Side-chain changes in a minibinder against a Maribacter DUF4292 protein

The surface covered by the binder was a stretch of beta strands and adjoining loops on a DUF4292 domain-containing protein from Maribacter. The strands presented hydrophobic and polar side chains along with lysines, while the loops carried aspartates and exposed nonpolar groups. The binder was a helical protein of 65 residues.

Target sequence: MKIRYTLLLVFCCGLLINCTEEKNTDFQISGDQVGRLSKQSLARDIELIFEKDSVVQDTVKLNFGNGASKIKIFERGGALLLTLTPNNDSIATIQNVMVNDERFVTDKGISKLSTFKEIRENYPIKKIISAINNVVVLLKDSDLYFTIDKKELPESLRYNANSTIEEVQIPDTAKVKYMMVGWD

Starting binder sequence: MITPEEVQEEFKDMVRIAYESGLNREEVRQGLNNDEDFDTVLDEIDDPGLRERLKELKKKWKAVQ

This is the structural model for those sequences.
Amino acid sequence: MKIRYTLLLVFCCGLLINCTEEKNTDFQISGDQVGRLSKQSLARDIELIFEKDSVVQDTVKLNFGNGASKIKIFERGGALLLTLTPNNDSIATIQNVMVNDERFVTDKGISKLSTFKEIRENYPIKKIISAINNVVVLLKDSDLYFTIDKKELPESLRYNANSTIEEVQIPDTAKVKYMMVGWD
Amino acid sequence: MITPEEVQEEFKDMVRIAYESGLNREEVRQGLNNDEDFDTVLDEIDDPGLRERLKELKKKWKAVQ
């Protein structure tokens, strides 16, 4: 009698775990994966890869060559999950992934809601490049990178576009503006 | 002496930085490979610092070709 209830309990837990595990990787960023998307995924396969979501393509005219597209992945509830930029290869893959949804998390627990402190404590920083409105935080040995709005910085750093920015000059509380994966 | 590998790494960094200006990888590469296209690419960048960084990369790009 007790053995039968134990087997039933383990079976029910196994079913719940299996359902959860099938969904857990949908928002995991690790290695060459962003959820169901991989670095090797073909642009022509995106609708199949995200068949349970809404895939919207916008064609953007390039200054040279063929037109480019941006591919937006919407969850069935309307949330924007990812914005994909395919490359211009004859058999195209994805050059850039913008992470639009906070549920996407790296192996180090980093999401689009992370602060600069959380990033620098988990990833070695390669360099920080100043642009007009943002700084671009590049990581060592990672395809992951971030932008931070210059409004998060001390005023002296906001208007000096040619300055190399040191890691210590970025406030720990600075919020991520864009979280990106570059497969270029 | 700068190496082709170092220039390729700078190219990857530049593509990520230039994405904020609305330039994709192919546009950056085409500008690095062709002087007339380079002027077009520079005109898309409002940031004087990014323009100077791209000019420096162009010099290195030519040096390793």
């Amino acid at each position: 009698m007790k053995i039968r209830y134990t087997l039933l309990l383990v079976f029910c837990c196994g079913l719940l775990i299996n359902c959860t595990e099938e969904k857990n990787t949908d928002f995991q960023i690790s290695g060459d994966q962003v959820g169901r998307l991989s670095k090797q995924s073909l642009a022509r396969d995106i609708e199949l890869i995200f068949e349970k979501d809404s895939v919207v393509q916008d064609t953007v005219k390039l200054n040279f060559g063929n037109g480019a597209s941006k591919i937006k992945i919407f969850e069935r509830g309307g949330a924007l999950l990812l914005t994909l930029t395919p490359n211009n290869d004859s058999i195209a893959t994805i050059q850039n992934v913008m992470v639009n949804d906070e549920r996407f998390v790296t192996d180090k627990g980093i999401s689009k809601l992370s602060t600069f402190k959380e990033i620098r404590e988990n990833y070695p920083i390669k360099k920080i490049i100043s642009a007009i409105n943002n700084v671009v935080v590049l990581l060592k040995d990672s395809d992951l990178y971030f932008t931070i709005d210059k409004k998060e910085l001390p005023e002296s750093l906001r208007y000096n576009a040619n300055s190399t920015i040191e890691e210590v000059q970025i406030p720990d509380t600075a919020k991520v503006k864009y979280m990106m994966v570059g497969w270029d | 002496m700068i190496t082709p590998e170092e220039v390729q790494e700078e190219f990857k960094d530049m593509v990520r930085i230039a994405y904020e200006s609305g330039l994709n990888r192919e546009e950056v590469r085409q500008g690095l490979n062709n002087d007339e296209d380079f002027d077009t690419v520079l005109d898309e960048i409002d940031d004087p610092g990014l323009r100077e960084r791209l000019k420096e990369l162009k010099k290195k790009w030519k040096a390793v070709q």

All structures and effects described here came from computation, and none was measured in an experiment. Each mutant was made from, and compared with, the best design so far, called the baseline. Residues belong to the binder unless assigned to the target.

1. Changing Val15 to Arg, Ile17 to Met, Gln30 to Leu and Asp37 to Val gave a large predicted loss. Val15 had rested against target Asp184, Ile17 against target Ile129, and Gln30 and Asp37 against target Phe64. The mutant could not be placed reliably on the target, so its contacts were unknown and no single change could be blamed.

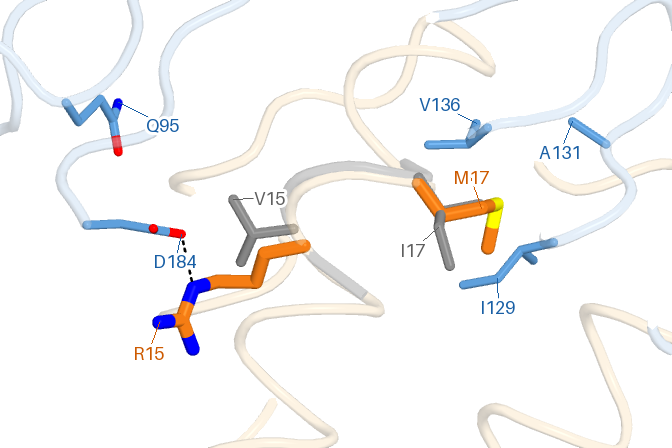
Ile17 to Met and Val15 to Arg, with old side chains in gray, new ones in orange and target residues, including Ile129 and Asp184, in blue. In every panel, a dashed line is a polar contact in that particular model; the discussion ignores those that don't recur across predictions.

2. Glu9 to Phe was expected to reduce affinity. The glutamate, in helix 1, had formed a salt bridge with target Lys126, whereas phenylalanine found no lasting partner. An uncharged ring probably offered nothing to replace that attraction.

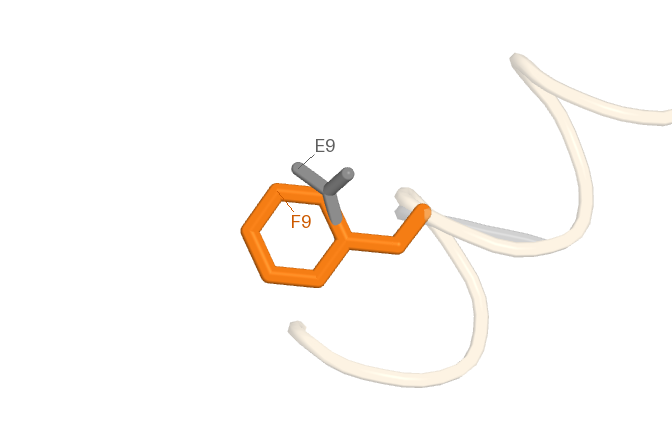
Glu9 to Phe, with the old binder laid onto the new pose and no target residue near enough to draw.

3. With Lys12 to Met, Tyr19 to Trp, Arg25 to Lys and Arg53 to Glu, computed binding went down. Tryptophan kept the tyrosine's neighbors but lacked its hydrogen bond to target Thr85, and position 53 left target Ile129 for Ser163. Met12 and Lys25 both contacted target Asp184, which lost its salt bridge to binder Arg16. Any of these differences might have contributed.

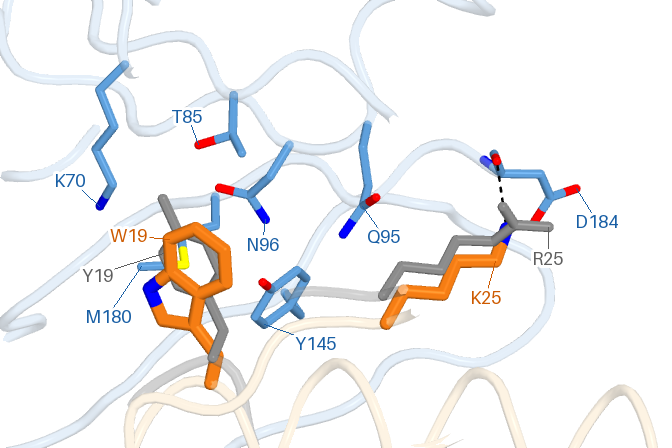
Tyr19 to Trp and Arg25 to Lys, with target Thr85, Gln95, Met180 and Asp184.

4. Asp39 to Glu left predicted binding about the same. Neither acid made a persistent contact from this position in helix 3, so lengthening the side chain while keeping its charge presumably mattered little.

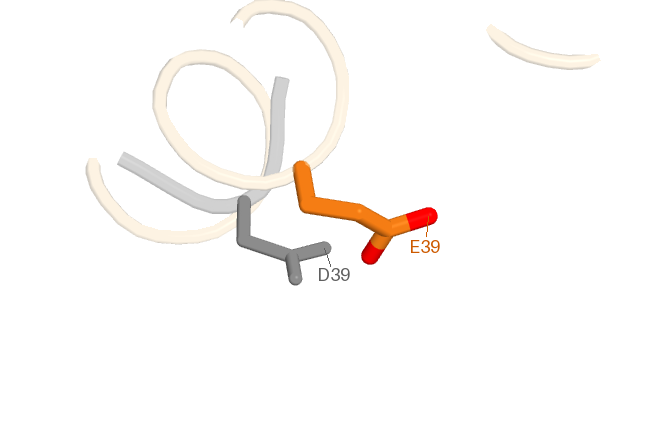
Asp39 to Glu, with no target residue close enough to show.

5. Tyr19 to Arg was predicted to make the design bind far more weakly. The tyrosine, in helix 1, had lain against target Thr85, Asn96 and Met180 and hydrogen-bonded to the threonine. No dependable model of the new complex emerged to show how arginine behaved in this sequence.

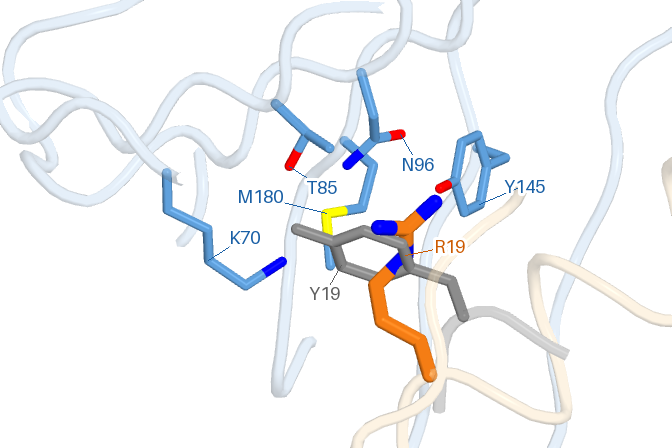
Tyr19 to Arg, with target Lys70, Thr85, Asn96 and Met180.

6. Tyr19 to Met made the design much less likely to bind, by the model. Methionine is hydrophobic but has neither a flat ring nor a hydroxyl to offer target Thr85. Nonpolar character alone therefore seemed insufficient here, although the mutant's placement was too uncertain to confirm the reason.

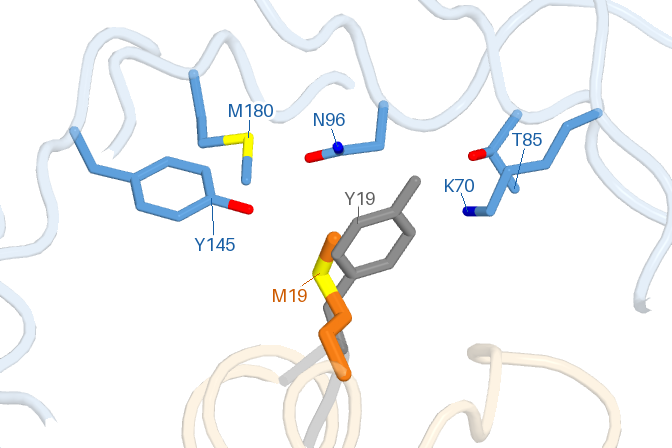
Tyr19 to Met, with target Thr85, Asn96 and Met180.

7. Glu20 to Leu, Arg25 to His, Asp37 to Gly and Asp47 to Val together were expected to reduce affinity sharply. Glu20 had hydrogen-bonded to target Asn134, and Asp47 to the backbone of target Ile132. Arg25 had touched target Gln95 and Asp184, and Asp37 target Phe64. With no credible bound arrangement, the cause remained unresolved.

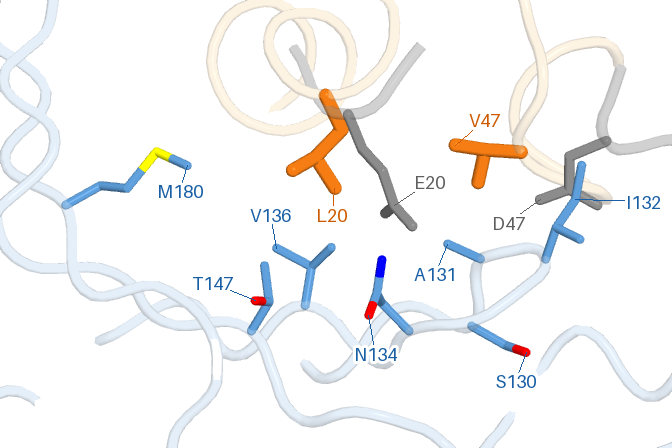
Glu20 to Leu and Asp47 to Val, with target Ala131, Ile132 and Asn134.

8. Glu20 to Leu alone gave a predicted gain and became the baseline. This helix 1 position traded its hydrogen bond to target Asn134 for packing against target Thr147, while the backbone of Arg16 gained a hydrogen bond to target Tyr145. A nonpolar side chain apparently suited this strand surface better than an acid, which is costly to remove from water. The accompanying changes in mutant 7 had masked that benefit.

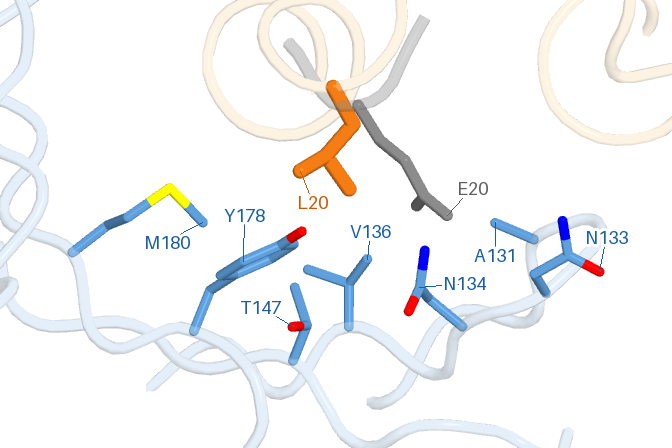
Glu20 to Leu, with target Asn134, Thr147 and Tyr178.

9. After Lys12 to Arg, Arg16 to Met, Arg25 to Glu and Asp46 to Ala, computed binding went down steeply. Arg16 had formed salt bridges with target Asp143 and Asp184, and Arg25 with target Asp89; the other positions had only grazed the surface. Removing or reversing positive charges facing these acids was a plausible cause, but the new contacts could not be established.

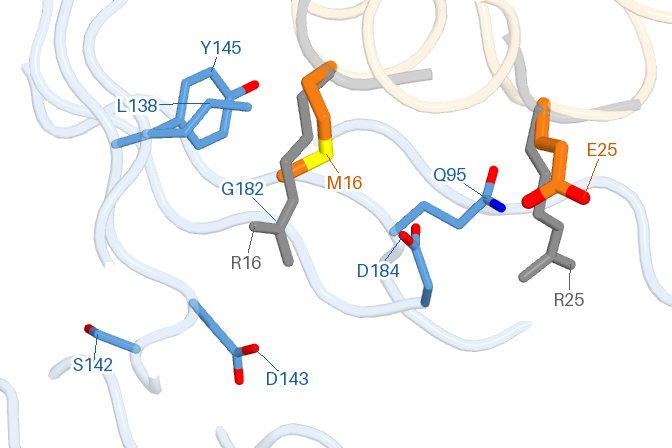
Arg16 to Met and Arg25 to Glu, with target Gln95, Asp143, Tyr145 and Asp184.

10. The mutant combining Glu9 to Leu, Val15 to Phe, Arg16 to Phe and Arg25 to Lys was predicted to bind much more weakly. It lacked the charges that had paired Glu9 with target Lys126 and Arg16 with the target aspartates, and it enlarged a residue adjoining target Asp184. Either could have hurt, though no trustworthy complex was available for inspection.

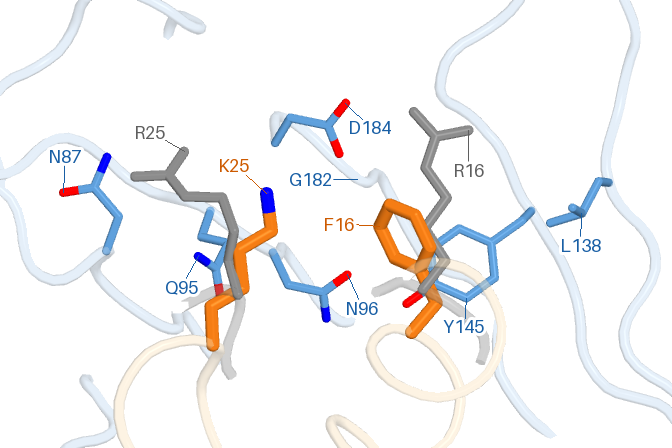
Arg16 to Phe and Arg25 to Lys, with target Gln95, Tyr145 and Asp184.

11. Lys12 to Phe, Tyr19 to Arg, Arg25 to Lys and Glu27 to Gln made little difference to computed binding and were not kept. Arg19 formed a salt bridge with target Asp184 and hydrogen bonds to target Gln95 and Tyr145. Phe12 and Lys25 also met that aspartate, and Gln27 stayed against target Leu62 and Phe64. Arg16, however, lost its bridge to target Asp143, so gains and losses may have canceled.

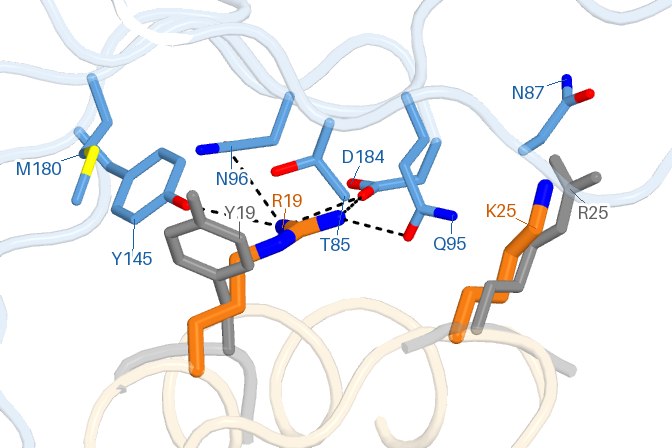
Tyr19 to Arg and Arg25 to Lys, with target Gln95, Tyr145 and Asp184.

12. Asp37 to Glu was predicted to be roughly neutral, and the baseline stood. The longer acid gave up the aspartate's contact with target Phe64, suggesting that this meeting of a charged group and an aromatic ring had contributed little.

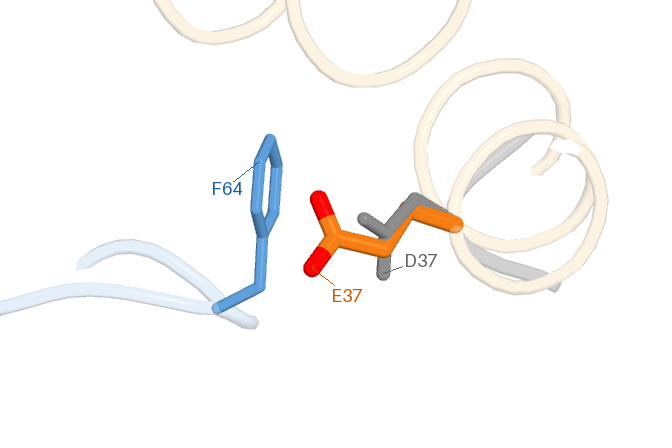
Asp37 to Glu, with target Phe64.

13. Tyr19 to Arg by itself was expected to enhance affinity and joined Leu20 in the baseline. The side chain gave up target Lys70, Thr85 and Met180, hydrogen-bonded to target Gln95 and Tyr145, and paired with target Asp184. Arginine's reach and charged, hydrogen-donating tip seemed well matched to this polar cluster. The same change had brought a large predicted loss in mutant 5, which differed only in having Glu20. Its value thus depended on its neighbor, for reasons the contacts did not reveal.

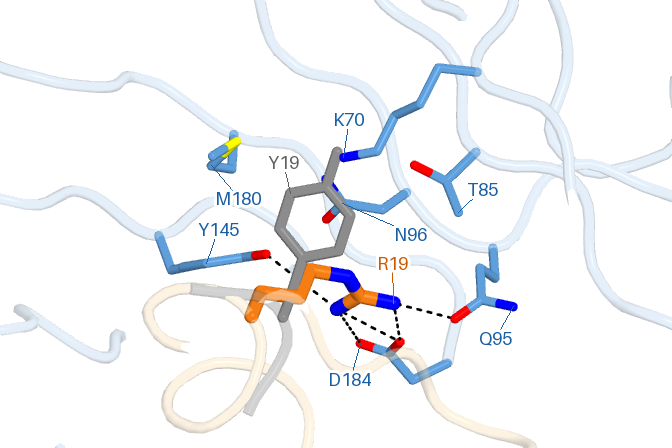
Tyr19 to Arg, with target Thr85, Gln95, Asn96, Tyr145 and Asp184.

14. Arg16 to Tyr produced a large predicted loss. The ring lay against target Ile129, Leu138 and Tyr145 but replaced neither the salt bridge to target Asp184 nor the hydrogen bond to the backbone of target Gly182. The binder shifted, and Glu9 and Asp13 lost their bridges to target Lys126. Arginine's polar contacts probably helped hold helix 1 in register.

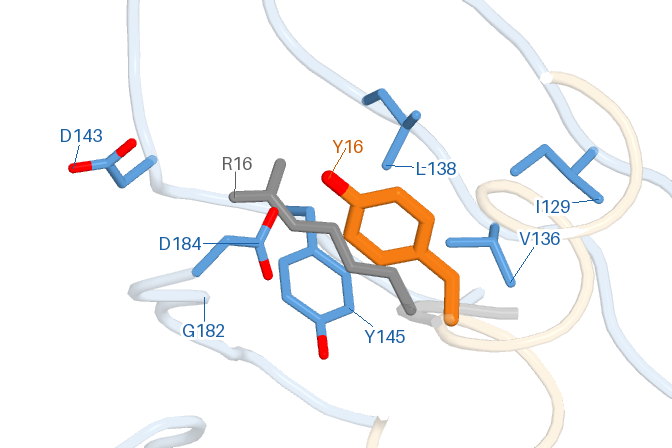
Arg16 to Tyr, with target Leu138, Tyr145, Gly182 and Asp184.

15. With Asp13 to Tyr, Glu26 to Asn, Asp37 to Val and Glu44 to Ser, the design was less likely to bind, by the model. Tyr13 still touched target Leu138 but could not form salt bridges with target Lys126 and Lys127. Asn26 lacked the glutamate's hydrogen bonds to target Asn88 and Gln95. Val37 only brushed target Phe64, and Ser44 remained beside target Asn63. The lost polar contacts offered a likely explanation, though no change was isolated.

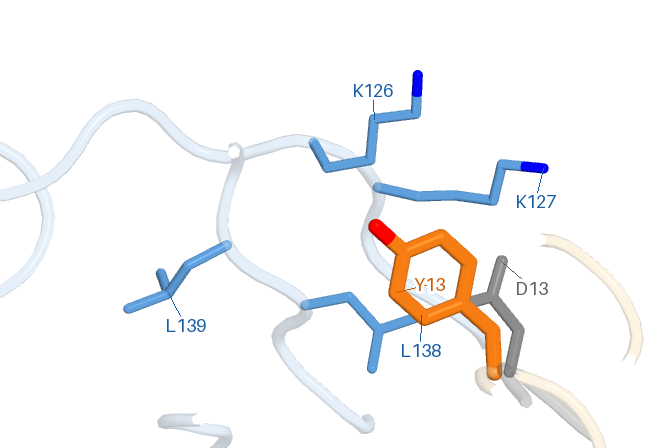
Asp13 to Tyr, with target Lys126, Lys127 and Leu138.

16. Gly22 to Asp sent computed binding down. This loop position, previously without a stable contact, gained a salt bridge to target Lys70. However, Arg19 now lay near that same positive lysine and lost its hydrogen bonds to target Gln95 and Tyr145. The new pair apparently did not repay the disturbance, and the loop may also have relied on glycine's flexibility.

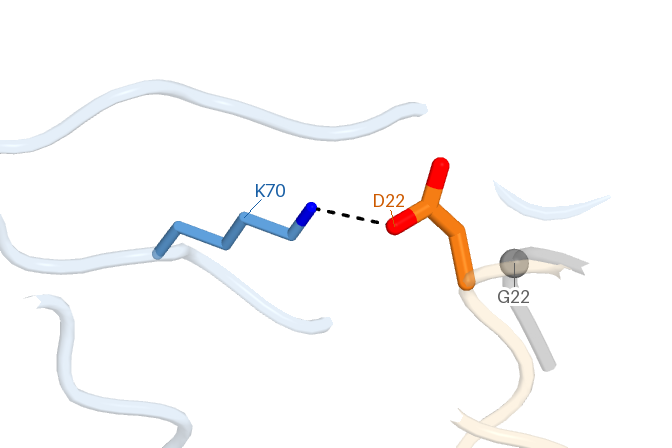
Gly22 to Asp, with target Lys70.

17. The mutant carrying Thr40 to Leu, Gly49 to Val, Leu50 to Val and Arg53 to Lys was predicted to bind more tightly and became the baseline. Positions 49 and 50 in helix 4 had lacked consistent partners; now Val49 met target Ala131, Ile132 and Ala161, and Val50 met target Ala131. Leu40 left target Asn63 but stayed against Phe64, and Lys53 preserved the contact with target Ile129. Broader hydrophobic coverage was a reasonable explanation, but the credit belonged to the set.

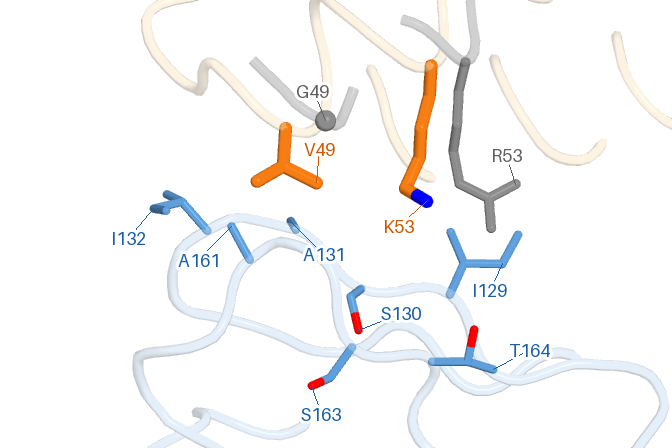
Arg53 to Lys and Gly49 to Val, with target Ile129, Ala131, Ile132 and Ala161.

18. Arg19 to Lys, Gly22 to Leu, Pro48 to Glu and Val49 to Met were expected to reduce affinity greatly. Lysine kept a hydrogen bond to target Gln95 but lost those to target Asn96 and Tyr145, along with the bridge to target Asp184. Glu48 largely withdrew from target Ile132. Leu22 reached target Val60 and Lys70, and Met49 added target Ser130, but the extra packing apparently could not offset the losses.

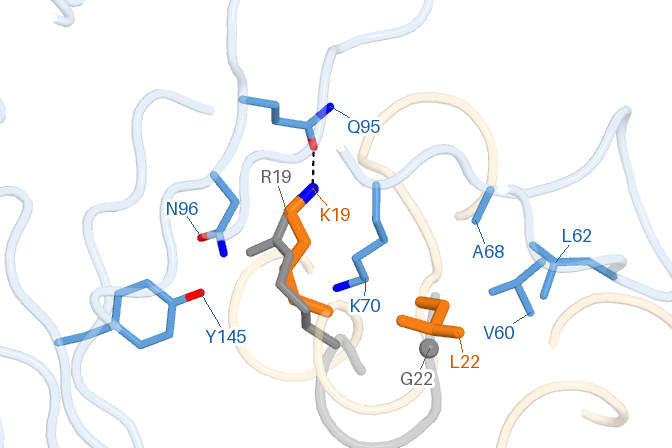
Arg19 to Lys and Gly22 to Leu, with target Val60, Lys70, Gln95 and Asn96.

The best design overall was mutant 17, which was predicted to bind far more tightly than the start. It carried Tyr19 to Arg, Glu20 to Leu, Thr40 to Leu, Gly49 to Val, Leu50 to Val and Arg53 to Lys, and its interface was modeled with confidence.

Final binder sequence: MITPEEVQEEFKDMVRIARLSGLNREEVRQGLNNDEDFDLVLDEIDDPVVREKLKELKKKWKAVQ

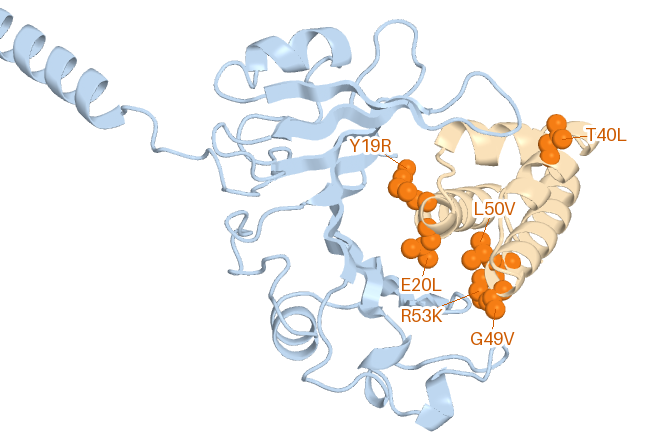
The whole final complex, with the target in pale blue, the binder in pale orange and side chains that differ from the start as orange spheres.

Against this target, the predictions favored a first helix with charges matched to the surface. Glu9 and Asp13 faced the target's Lys126 and Lys127 patch, while Arg16 and Arg19 converged on target Asp184 and hydrogen-bonded to nearby groups. Nonpolar leucine was preferred at position 20, where it finally lay against target Tyr178, and arginine at position 19 was favored only alongside it.

Around that helix, the preferred model paired Arg25 with target Asp89 and hydrogen-bonded Glu26 to target Asn88 and Gln95. Hydrophobic side chains covered the nonpolar loop residues, with Leu40 and Val41 on target Phe64, and Pro48, Val49 and Val50 over target Ala131 and Ile132. Support for these positions came from contacts and combined changes only. Positions 37 and 39 tolerated either acid.

The predictions argued against replacing Arg16, exchanging the acids at positions 9 and 13 for uncharged residues, or putting methionine at position 19 beside Glu20. Both mutants that replaced Gly22 also fared worse, despite making new contacts there. Added contact was favored when the charge pairs and hydrogen bonds at the center of the interface largely survived it.